# Antibody substitutions at the interface with a Burkholderia glumae phospholipase D family protein

The target is a phospholipase D family protein from Burkholderia glumae.

Target sequence: MLSVIDSARSELDVAAYELTNRHIVTHLMARARAGVQVRVVLDRSQLDGRGSKLPELAAAGIPVRIDLAVPLMHDKFIVADRDTTQTGSMNYTQAGALHNAENVLVIWHHAAVAAAAFSAWTKLWDESQPYPGRQ

Starting Fv, numbered sequentially along each chain: VH: EVQLVESGGGLVQPGGSLRLSCAASGYTFTDYWIHWVRQAPGKGLEWIGGINPDDGNSIFSPKFKGRFTISADTSKNTAYLQMNSLRAEDTAVYYCARLTLAKGFTYWGQGTLVTVSS VL: DIQMTQSPSSLSASVGDRVTITCRASSSIDPYFLHWYQQKPGKAPKLLIYSGDELQSGVPSRFSGSRSGTDFTLTISSLQPEDFATYYCQQLYYPYTFGQGTKVEIK

Here is the predicted structure of the unmutated complex.
């Protein structure tokens, strides 16, 4: 997961059901500081506490939107530079019963897959409410 | 029962420093942001900043960035507001409050008075 | 930064009156991030209404919230003696801001 984030040179389009991992958030912020366009769509559960990282992303000036159009947005994927896609079926939390994150798939430099993933990401983005932050 | 208790207020000279404490109980401390809000005598509420105890990261109102810092000690379930280079206009009651974006500041401490005066 | 401007700054009303307090945002905000607080003299603020129109637990049904454009409204349908307080709106887009407050006096 971090290798896809760190590889991005122009943009990162992130959809996350749960984004509470401090390492992932730290690397997203680092790419944004390096001039990469980072955009994040989160599920509404990130408004309920549980150590939400949303305020940190917003304060760093990262565009965040919250999907309030659905009861639950379960998607967990990243599109980097519109050519690389990472997707997974599992939460990346320490509370999980699994000891590894085997359900992570990365498709490097595949424009057709990335275009399909970006289209899916755009649908989520367009239905989601902006959470504007530092500008 | 969720409780927040501020302490550490008092009289301090201009240019001085003071550390306020916010002791939290009745919930999992790392699950929620703790924020500081102040109120000068006869005036409105002013947001200072907050901390995510899960990662120790803080955010600040641009007005207060640089003079104030916020920290947390998860072994004591306590957040701190360190105030430096205090001025008379910093005289206020200081509240800590627990935040979720979904519901706002749902729990508040009772406040602690800071008086900056010669 | 989003400024929240409350009107009126103060008001005086009789028990049983309908009271309306308005909070105007300087730019568009989603009501989900707009909250109202009540503060009685010498006490900490208390959450009254969250997400524009949701009553916090234990808040009487005479309180309600609504929105028209960038104007958010707190209404007390029938003012009671215990409603003497100052009322604040707050928005939770970064950086967080409060309205300047509306003092309600019962007379």
């Amino acid at each position: 997961m971090l290798s896809v984030i760190d590889s991005a040179r122009s943009e990162l389009d992130v959809a996350a059901y749960e984004l509470t991992n401090r390492h992932i958030v730290t690397h997203l912020m680092a790419r944004a500081r390096a001039g990469v366009q980072v955009r994040v769509v989160l599920d509404r559960s990130q408004l309920d506490g549980r150590g939400s990282k949303l305020p940190e992303l917003a304060a760093a000036g990262i565009p965040v939107r919250i999907d309030l159009a659905v009861p639950l947005m379960h998607d967990k994927f990243i599109v980097a530079d519109r050519d690389t896609t990472q997707t997974g079926s599992m939460n990346y939390t320490q509370a999980g019963a699994l000891h590894n994150a085997e359900n992570v798939l990365v498709i490097w430099h595949h424009a057709a897959v990335a275009a399909a993933a970006f289209s899916a990401w755009t649908k989520l983005w367009d239905e989601s409410q902006p959470y504007p932050g530092r500008q | 029962e969720v409780q927040l208790v501020e302490s550490g207020g008092g009289l301090v000279q201009p240019g001085g420093s003071l550390r306020l404490s916010c002791a939290a109980s009745g919930y999992t401390f790392t699950d929620y942001w703790i924020h500081w809000v102040r109120q000068a005598p006869g005036k409105g509420l002013e947001w200072i900043g907050g901390i995510n105890p899960d990662d120790g990261n803080s955010i600040f109102s641009p007005k207060f960035k640089g003079r104030f810092t916020i920290s947390a000690d998860t072994s004591k379930n306590t957040a701190y507001l360190q105030m430096n280079s205090l001025r008379a206009e910093d005289t206020a009651v200081y509240y800590c409050a627990r935040l979720t974006l979904a519901k706002g500041f749902t729990y508040w401490g009772q406040g602690t008075l800071v008086t900056v005066s010669s | 930064d989003i400024q929240m401007t409350q009107s009126p700054s103060s008001l005086s009303a009789s028990v049983g009156d309908r009271v309306t307090i308005t909070c105007r945002a300087s730019s568009s905000i989603d009501p989900y991030f707009l909250h109202w607080y009540q503060q009685k003299p010498g006490k900490a603020p208390k959450l009254l209404i969250y997400s524009g129109d949701e009553l916090q637990s234990g808040v009487p049904s005479r309180f309600s919230g609504s929105r028209s454009g960038t104007d958010f409204t707190l209404t007390i349908s029938s003012l009671q003696p215990e409603d003497f307080a100052t009322y604040y709106c707050q928005q939770l887009y970064y950086p967080y801001t409060f309205g300047q407050g509306t003092k309600v006096e019962i007379k």

Every structure and effect described here came from computational prediction, with nothing measured in a lab.

## CDR-H2 and the light-chain loops

The first design combined heavy I59Q with light Y93V. Heavy Ile59 had rested against the target's Pro55 and Ala59, and light Tyr93 against its Tyr131 and Pro132. The resulting interface was plausibly far less stable, and the starting Fv remained the current lead. No reliable pose emerged. Both substitutions probably gave up nonpolar contact, but their effects could not be separated.

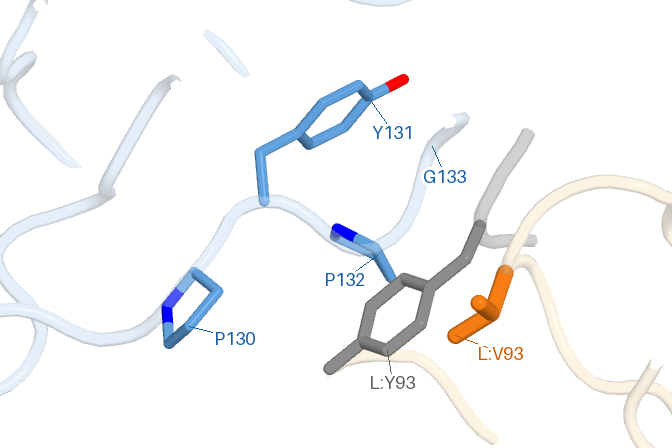
Light Y93V beside the target's Tyr131 and Pro132, with the old side chain gray, the new one orange and target residues blue. In every panel, a dashed line is a polar contact in that particular model; the description keeps to bonds found in a majority of the models.

Next came heavy N57V with light Y94L. Heavy Asn57 had hydrogen-bonded to the target's Glu56, while light Tyr94 lay against its Ala59, Gly133 and Arg134. Following these substitutions, predicted binding was enhanced, and both were carried forward in the current lead.

Heavy Val57 still touched Glu56, without the hydrogen bond. Light Leu94 settled against the target's Pro55, Ala58 and Ala59, a nonpolar helical patch that likely suits an aliphatic side chain, though either substitution could have supplied the gain. Heavy Ile59 largely withdrew from that patch, and heavy Asp31 lost its packing against the target's Arg50.

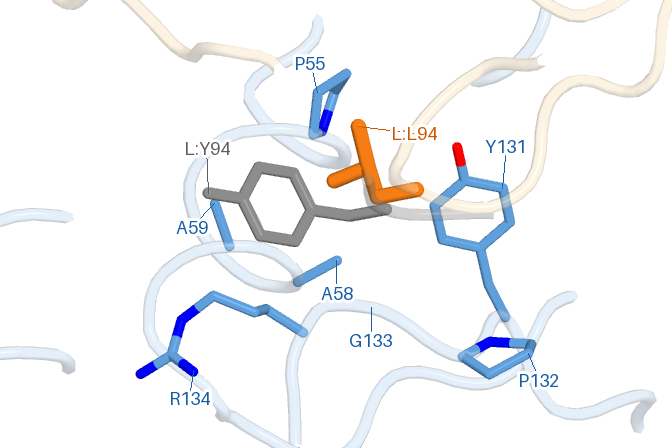
Light Y94L with the target's Pro55, Ala58, Ala59 and Arg134.

Heavy D55F replaced an aspartate that lay against the target's Arg22 and Lys53, close to the like-charged Glu56. This variant was predicted to perform far worse than the current lead and was dropped. It could not be placed on the target with confidence. The negative charge probably did more good beside the basic residues than harm beside Glu56, and the ring may also have been too bulky.

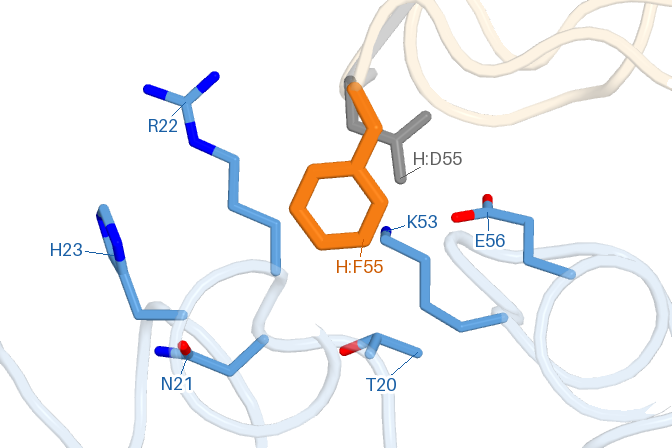
Heavy D55F laid onto the earlier design's pose, near the target's Arg22, Lys53 and Glu56.

Heavy I59K was then paired with light Y32D. Heavy Ile59 now only grazed the target's Pro55 and Ala59, whereas light Tyr32 leaned on its Leu47 and Leu68. The interface was plausibly much less stable, so neither substitution was kept. The complex had no dependable geometry. Each change put a charge beside nonpolar target residues, where the cost of shedding water would probably go unrepaid.

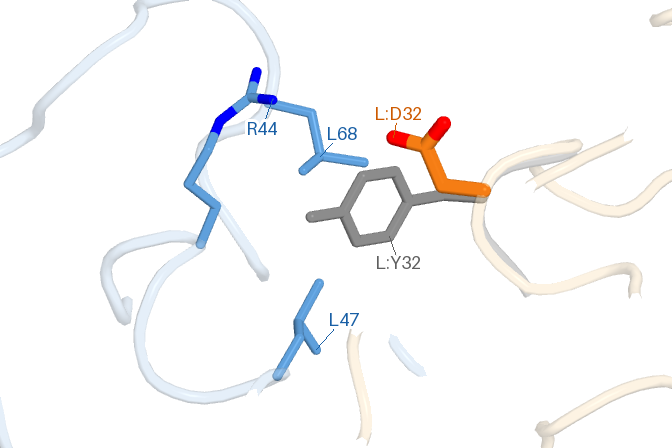
Light Y32D laid onto the earlier design's pose, near the target's Arg44, Leu47 and Leu68.

## CDR-H1, CDR-H3 and the light-chain rim

Heavy D31T altered a residue whose backbone hydrogen-bonded to that of the target's Gly51. Predicted binding was essentially unaltered, and the aspartate stayed. The threonine kept that bond, formed a backbone bond with the target's Arg50 and lay against it too. Main-chain bonds need no particular side chain, which may explain the tolerance.

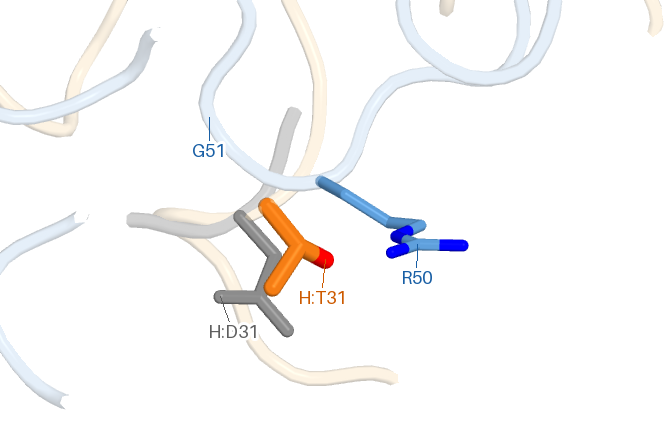
Heavy D31T beside the target's Arg50 and Gly51.

The next design carried heavy A102G and light D30T. Heavy Ala102 had touched the target's Leu47 and shared a backbone hydrogen bond with it, and light Asp30 had brushed its Leu68 and Gln129. This variant was expected to perform on par with the current lead and was not adopted. Heavy Gly102 kept the bond but lost the packing, while light Thr30 made closer contact with Gln129. Either both effects were minor or they cancelled.

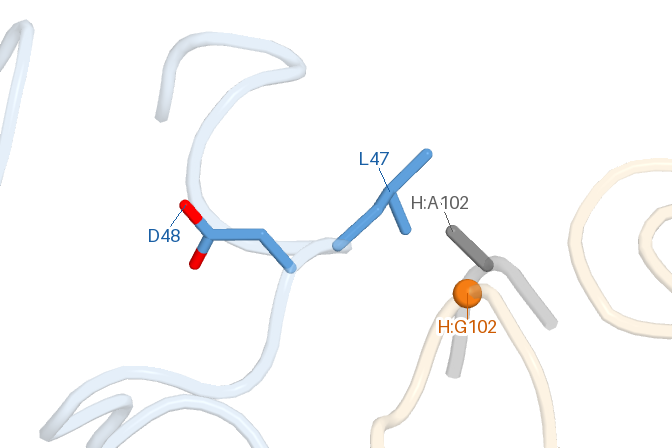
Heavy A102G beside the target's Leu47 and Asp48.

Light Y93N, made alone, replaced the ring lying against the target's Tyr131 and Pro132. The interface was plausibly less stable, and the tyrosine was retained. The asparagine still reached Pro132 but no longer Tyr131. A broad aromatic face probably covers both target rings better than a short side chain can, which would also fit the earlier design containing light Y93V.

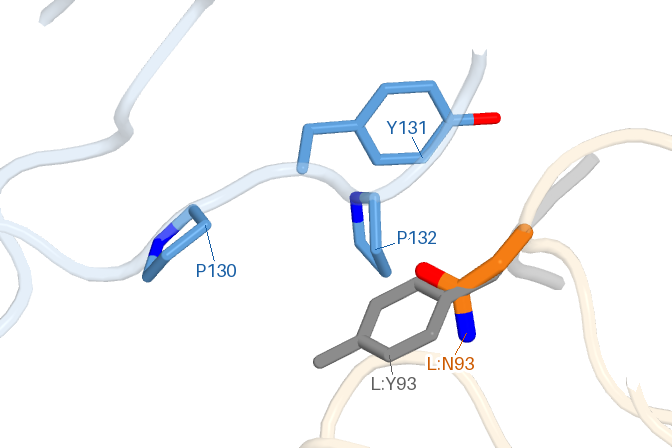
Light Y93N with the target's Pro130, Tyr131 and Pro132.

## Around the target's Lys53, Leu47 and Tyr131

Heavy D54N came with light Y96S. Heavy Asp54 had formed a salt bridge with the target's Lys53, and light Tyr96 had only marginal contact with its Pro55 and Tyr131. Following the pair, predicted binding was sharply reduced, and both were discarded. No convincing pose was found. A neutral amide cannot form the salt bridge, but removing the light-chain ring might also have left neighboring loops unsupported.

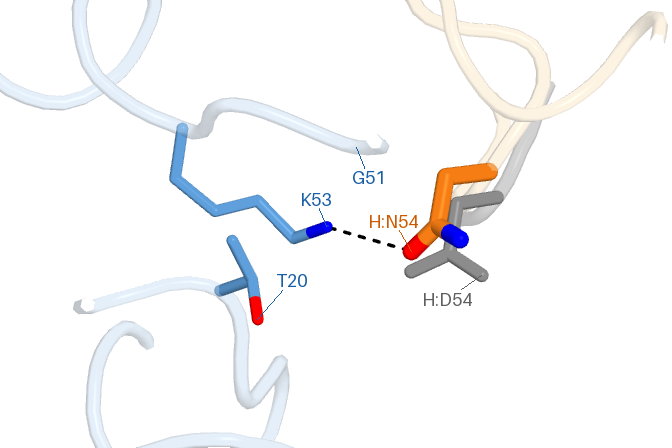
Heavy D54N near the target's Thr20, Gly51 and Lys53.

Heavy T100I and light F33H followed. Heavy Thr100 had sat against the target's Asp48 and Gly49, and light Phe33 against its Leu47 and Tyr131. The variant was predicted to perform worse than the current lead, which stayed in place.

Heavy Ile100 touched Asp48 but not Gly49, light His33 kept the phenylalanine's partners, and heavy Leu101 exchanged contact with the target's Tyr131 for Pro55. The polarity was arguably mismatched at both sites, with a hydrocarbon beside a carboxylate and a more polar ring on a hydrophobic surface.

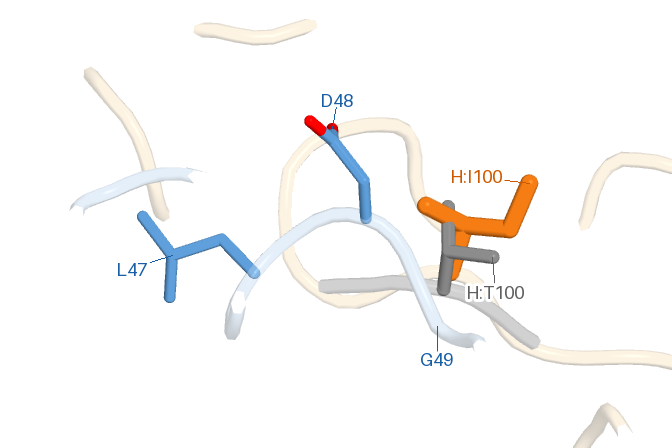
Heavy T100I with the target's Leu47, Asp48 and Gly49.

Another design joined heavy A102S to light Y32L. Heavy Ala102 had met the target's Leu47 through packing and a backbone bond, and light Tyr32 had covered its Leu47 and Leu68. The interface was plausibly more stable, and this design became the current lead.

Heavy Ser102 preserved the alanine's contacts and added a hydrogen bond to the target's Asp48, a natural partner for a hydroxyl. Light Leu32 touched both target leucines, staying nonpolar where the earlier aspartate had not. Heavy Asp31 also regained its packing against the target's Arg50. The new bond is an appealing explanation, but neither substitution was tested alone.

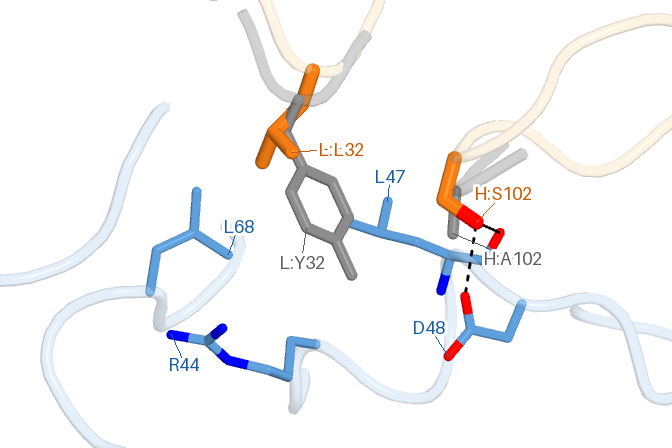
Heavy A102S and light Y32L with the target's Arg44, Leu47, Asp48 and Leu68.

## CDR-L3 and CDR-H2 along the target's helices

Light L94V was combined with light Y96I. Light Leu94 had been touching the target's Pro55, Ala58, Ala59 and Gly133, with light Tyr96 just skimming its Pro55 and Tyr131. Predicted binding was greatly reduced, and neither was kept.

Light Val94 lost Ala58 and Gly133 but gained the target's Tyr131 and a backbone bond with its Arg134. Light Ile96 made no lasting contact, while heavy Ile59 and Leu101 closed on the target's helix. These shifts hardly explain so large a drop. Both designs that replaced light Tyr96 fared poorly, hinting at a structural role, although each contained another substitution.

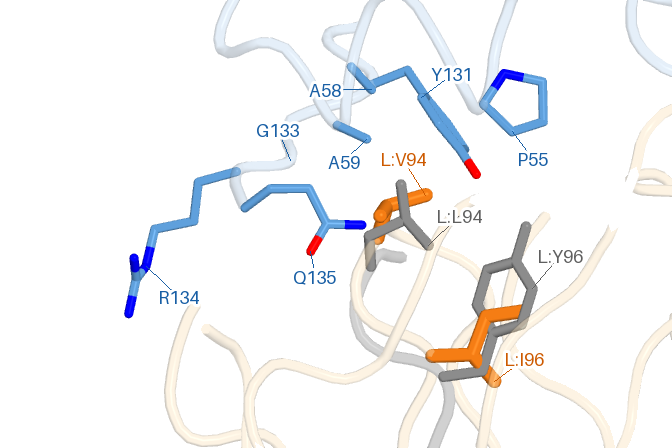
Light L94V and Y96I with the target's Pro55, Ala58, Ala59, Tyr131 and Arg134.

Heavy D55Q revisited the aspartate beside the target's Arg22, Lys53 and Glu56. The variant was expected to perform far worse than the current lead and was set aside.

The glutamine touched those residues and hydrogen-bonded to the target's Thr26 and Arg22 backbone. However, heavy Trp33 and Asn52 lost their bonds to the target's Ser52 backbone as they engaged Glu56 more, and heavy Asp31 lost its backbone bond with Arg50. As with phenylalanine, a larger, neutral residue seemed a poor substitute for a short acid.

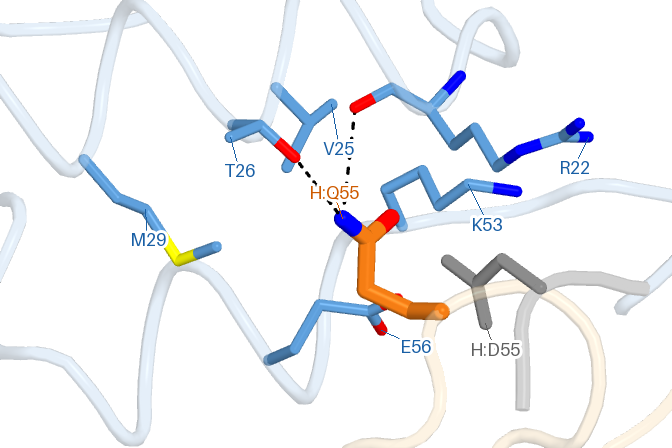
Heavy D55Q with the target's Arg22, Thr26, Lys53 and Glu56.

Heavy N52T was paired with light F33L. Heavy Asn52 had hydrogen-bonded to the target's Glu56 and to the backbone of its Gly51 and Ser52, while light Phe33 lay against its Leu47 and Tyr131. The interface was plausibly far less stable, leaving the current lead unchanged. The pose was too uncertain to interpret. A poor fit for the branched threonine, loss of the aromatic ring, or both could have been responsible.

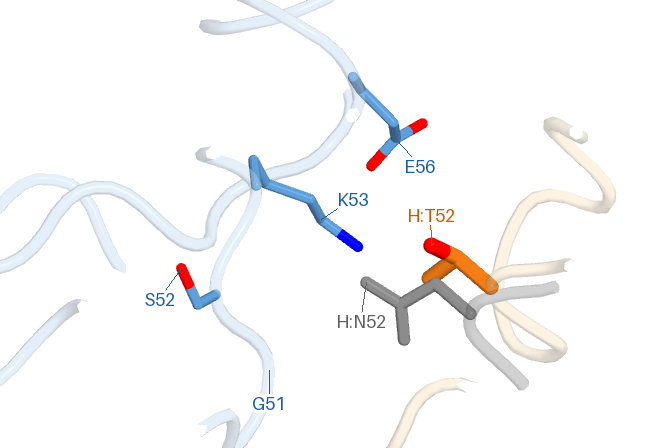
Heavy N52T near the target's Gly51, Ser52, Lys53 and Glu56.

## The heavy-chain loops near the target's Asp48 and Gly51

Heavy L99G removed a CDR-H3 side chain that had no consistent contact with the target. Following this substitution, predicted binding was enhanced, and the glycine entered the current lead.

It made no steady contact either, but heavy Thr100 gained a hydrogen bond to the target's Asp48, heavy Leu101 reached its Pro55, and heavy Ile59 returned to its Ala59. Heavy Asp31 lost its backbone bond with the target's Arg50. Less bulk or more backbone freedom probably let the loop seat itself better.

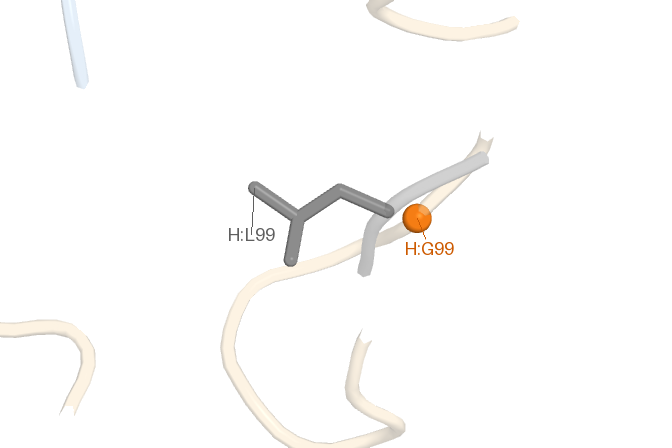
Heavy L99G, with no target residue close enough to be drawn.

Heavy Y32D was tested with heavy N52L. Heavy Tyr32 had lightly touched the target's Asp48 and Arg50, and heavy Asn52 had hydrogen-bonded to its Glu56 and Ser52 backbone. The variant was predicted to perform about as well as the current lead and was not carried forward.

Heavy Asp32 only grazed Arg50, and heavy Leu52 traded the hydrogen bonds for packing against the target's Gly51 and Lys53. Those bonds therefore looked replaceable in this setting, so their loss alone may not explain the design containing heavy N52T.

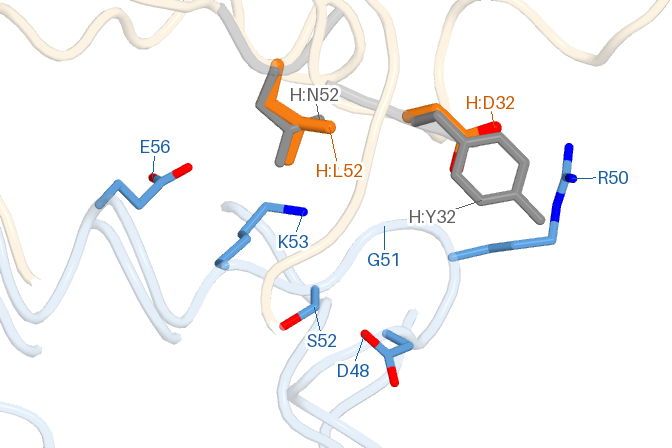
Heavy N52L and Y32D with the target's Asp48, Arg50, Gly51, Ser52, Lys53 and Glu56.

## What the predictions favor at this site

The best design carried heavy N57V, L99G and A102S with light Y32L and Y94L. It had a confidently modelled interface and was predicted to bind far better than the starting Fv.

Its sequence: VH: EVQLVESGGGLVQPGGSLRLSCAASGYTFTDYWIHWVRQAPGKGLEWIGGINPDDGVSIFSPKFKGRFTISADTSKNTAYLQMNSLRAEDTAVYYCARGTLSKGFTYWGQGTLVTVSS VL: DIQMTQSPSSLSASVGDRVTITCRASSSIDPLFLHWYQQKPGKAPKLLIYSGDELQSGVPSRFSGSRSGTDFTLTISSLQPEDFATYYCQQLYLPYTFGQGTKVEIK

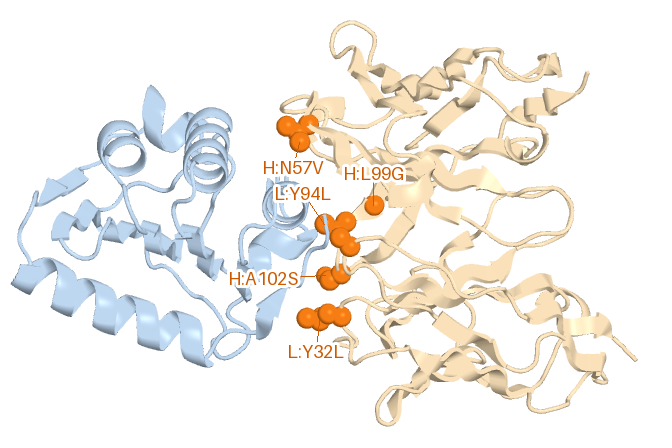
The whole final complex, with the target pale blue, the binder pale orange and side chains that differ from the start as orange spheres.

The predictions favored short acids facing the target's Arg22 and Lys53, clearly at heavy 55 and more tentatively at heavy 54. Around the target's Asp48, they favored small hydroxyl residues at heavy 100 and 102, with glycine behind them at heavy 99. Heavy Trp33 and Leu101 were never varied, but they covered the target's Pro55 and Glu56 and its Leu47, Leu54 and Tyr131, respectively.

On the light chain, the preferred arrangement was aromatic side chains at 33 and 93 against the target's Tyr131, leucine at 32 by its Leu68, and leucine at 94 on its Ala58 and Ala59. Of these, only light Tyr93 was tested in isolation.

The computed results argued most directly against larger neutral residues at heavy 55 and a small polar one at light 93. Paired designs also cautioned against charges at light 32, polar or charged residues at heavy 59, and replacing light Tyr96, however little it touched the target.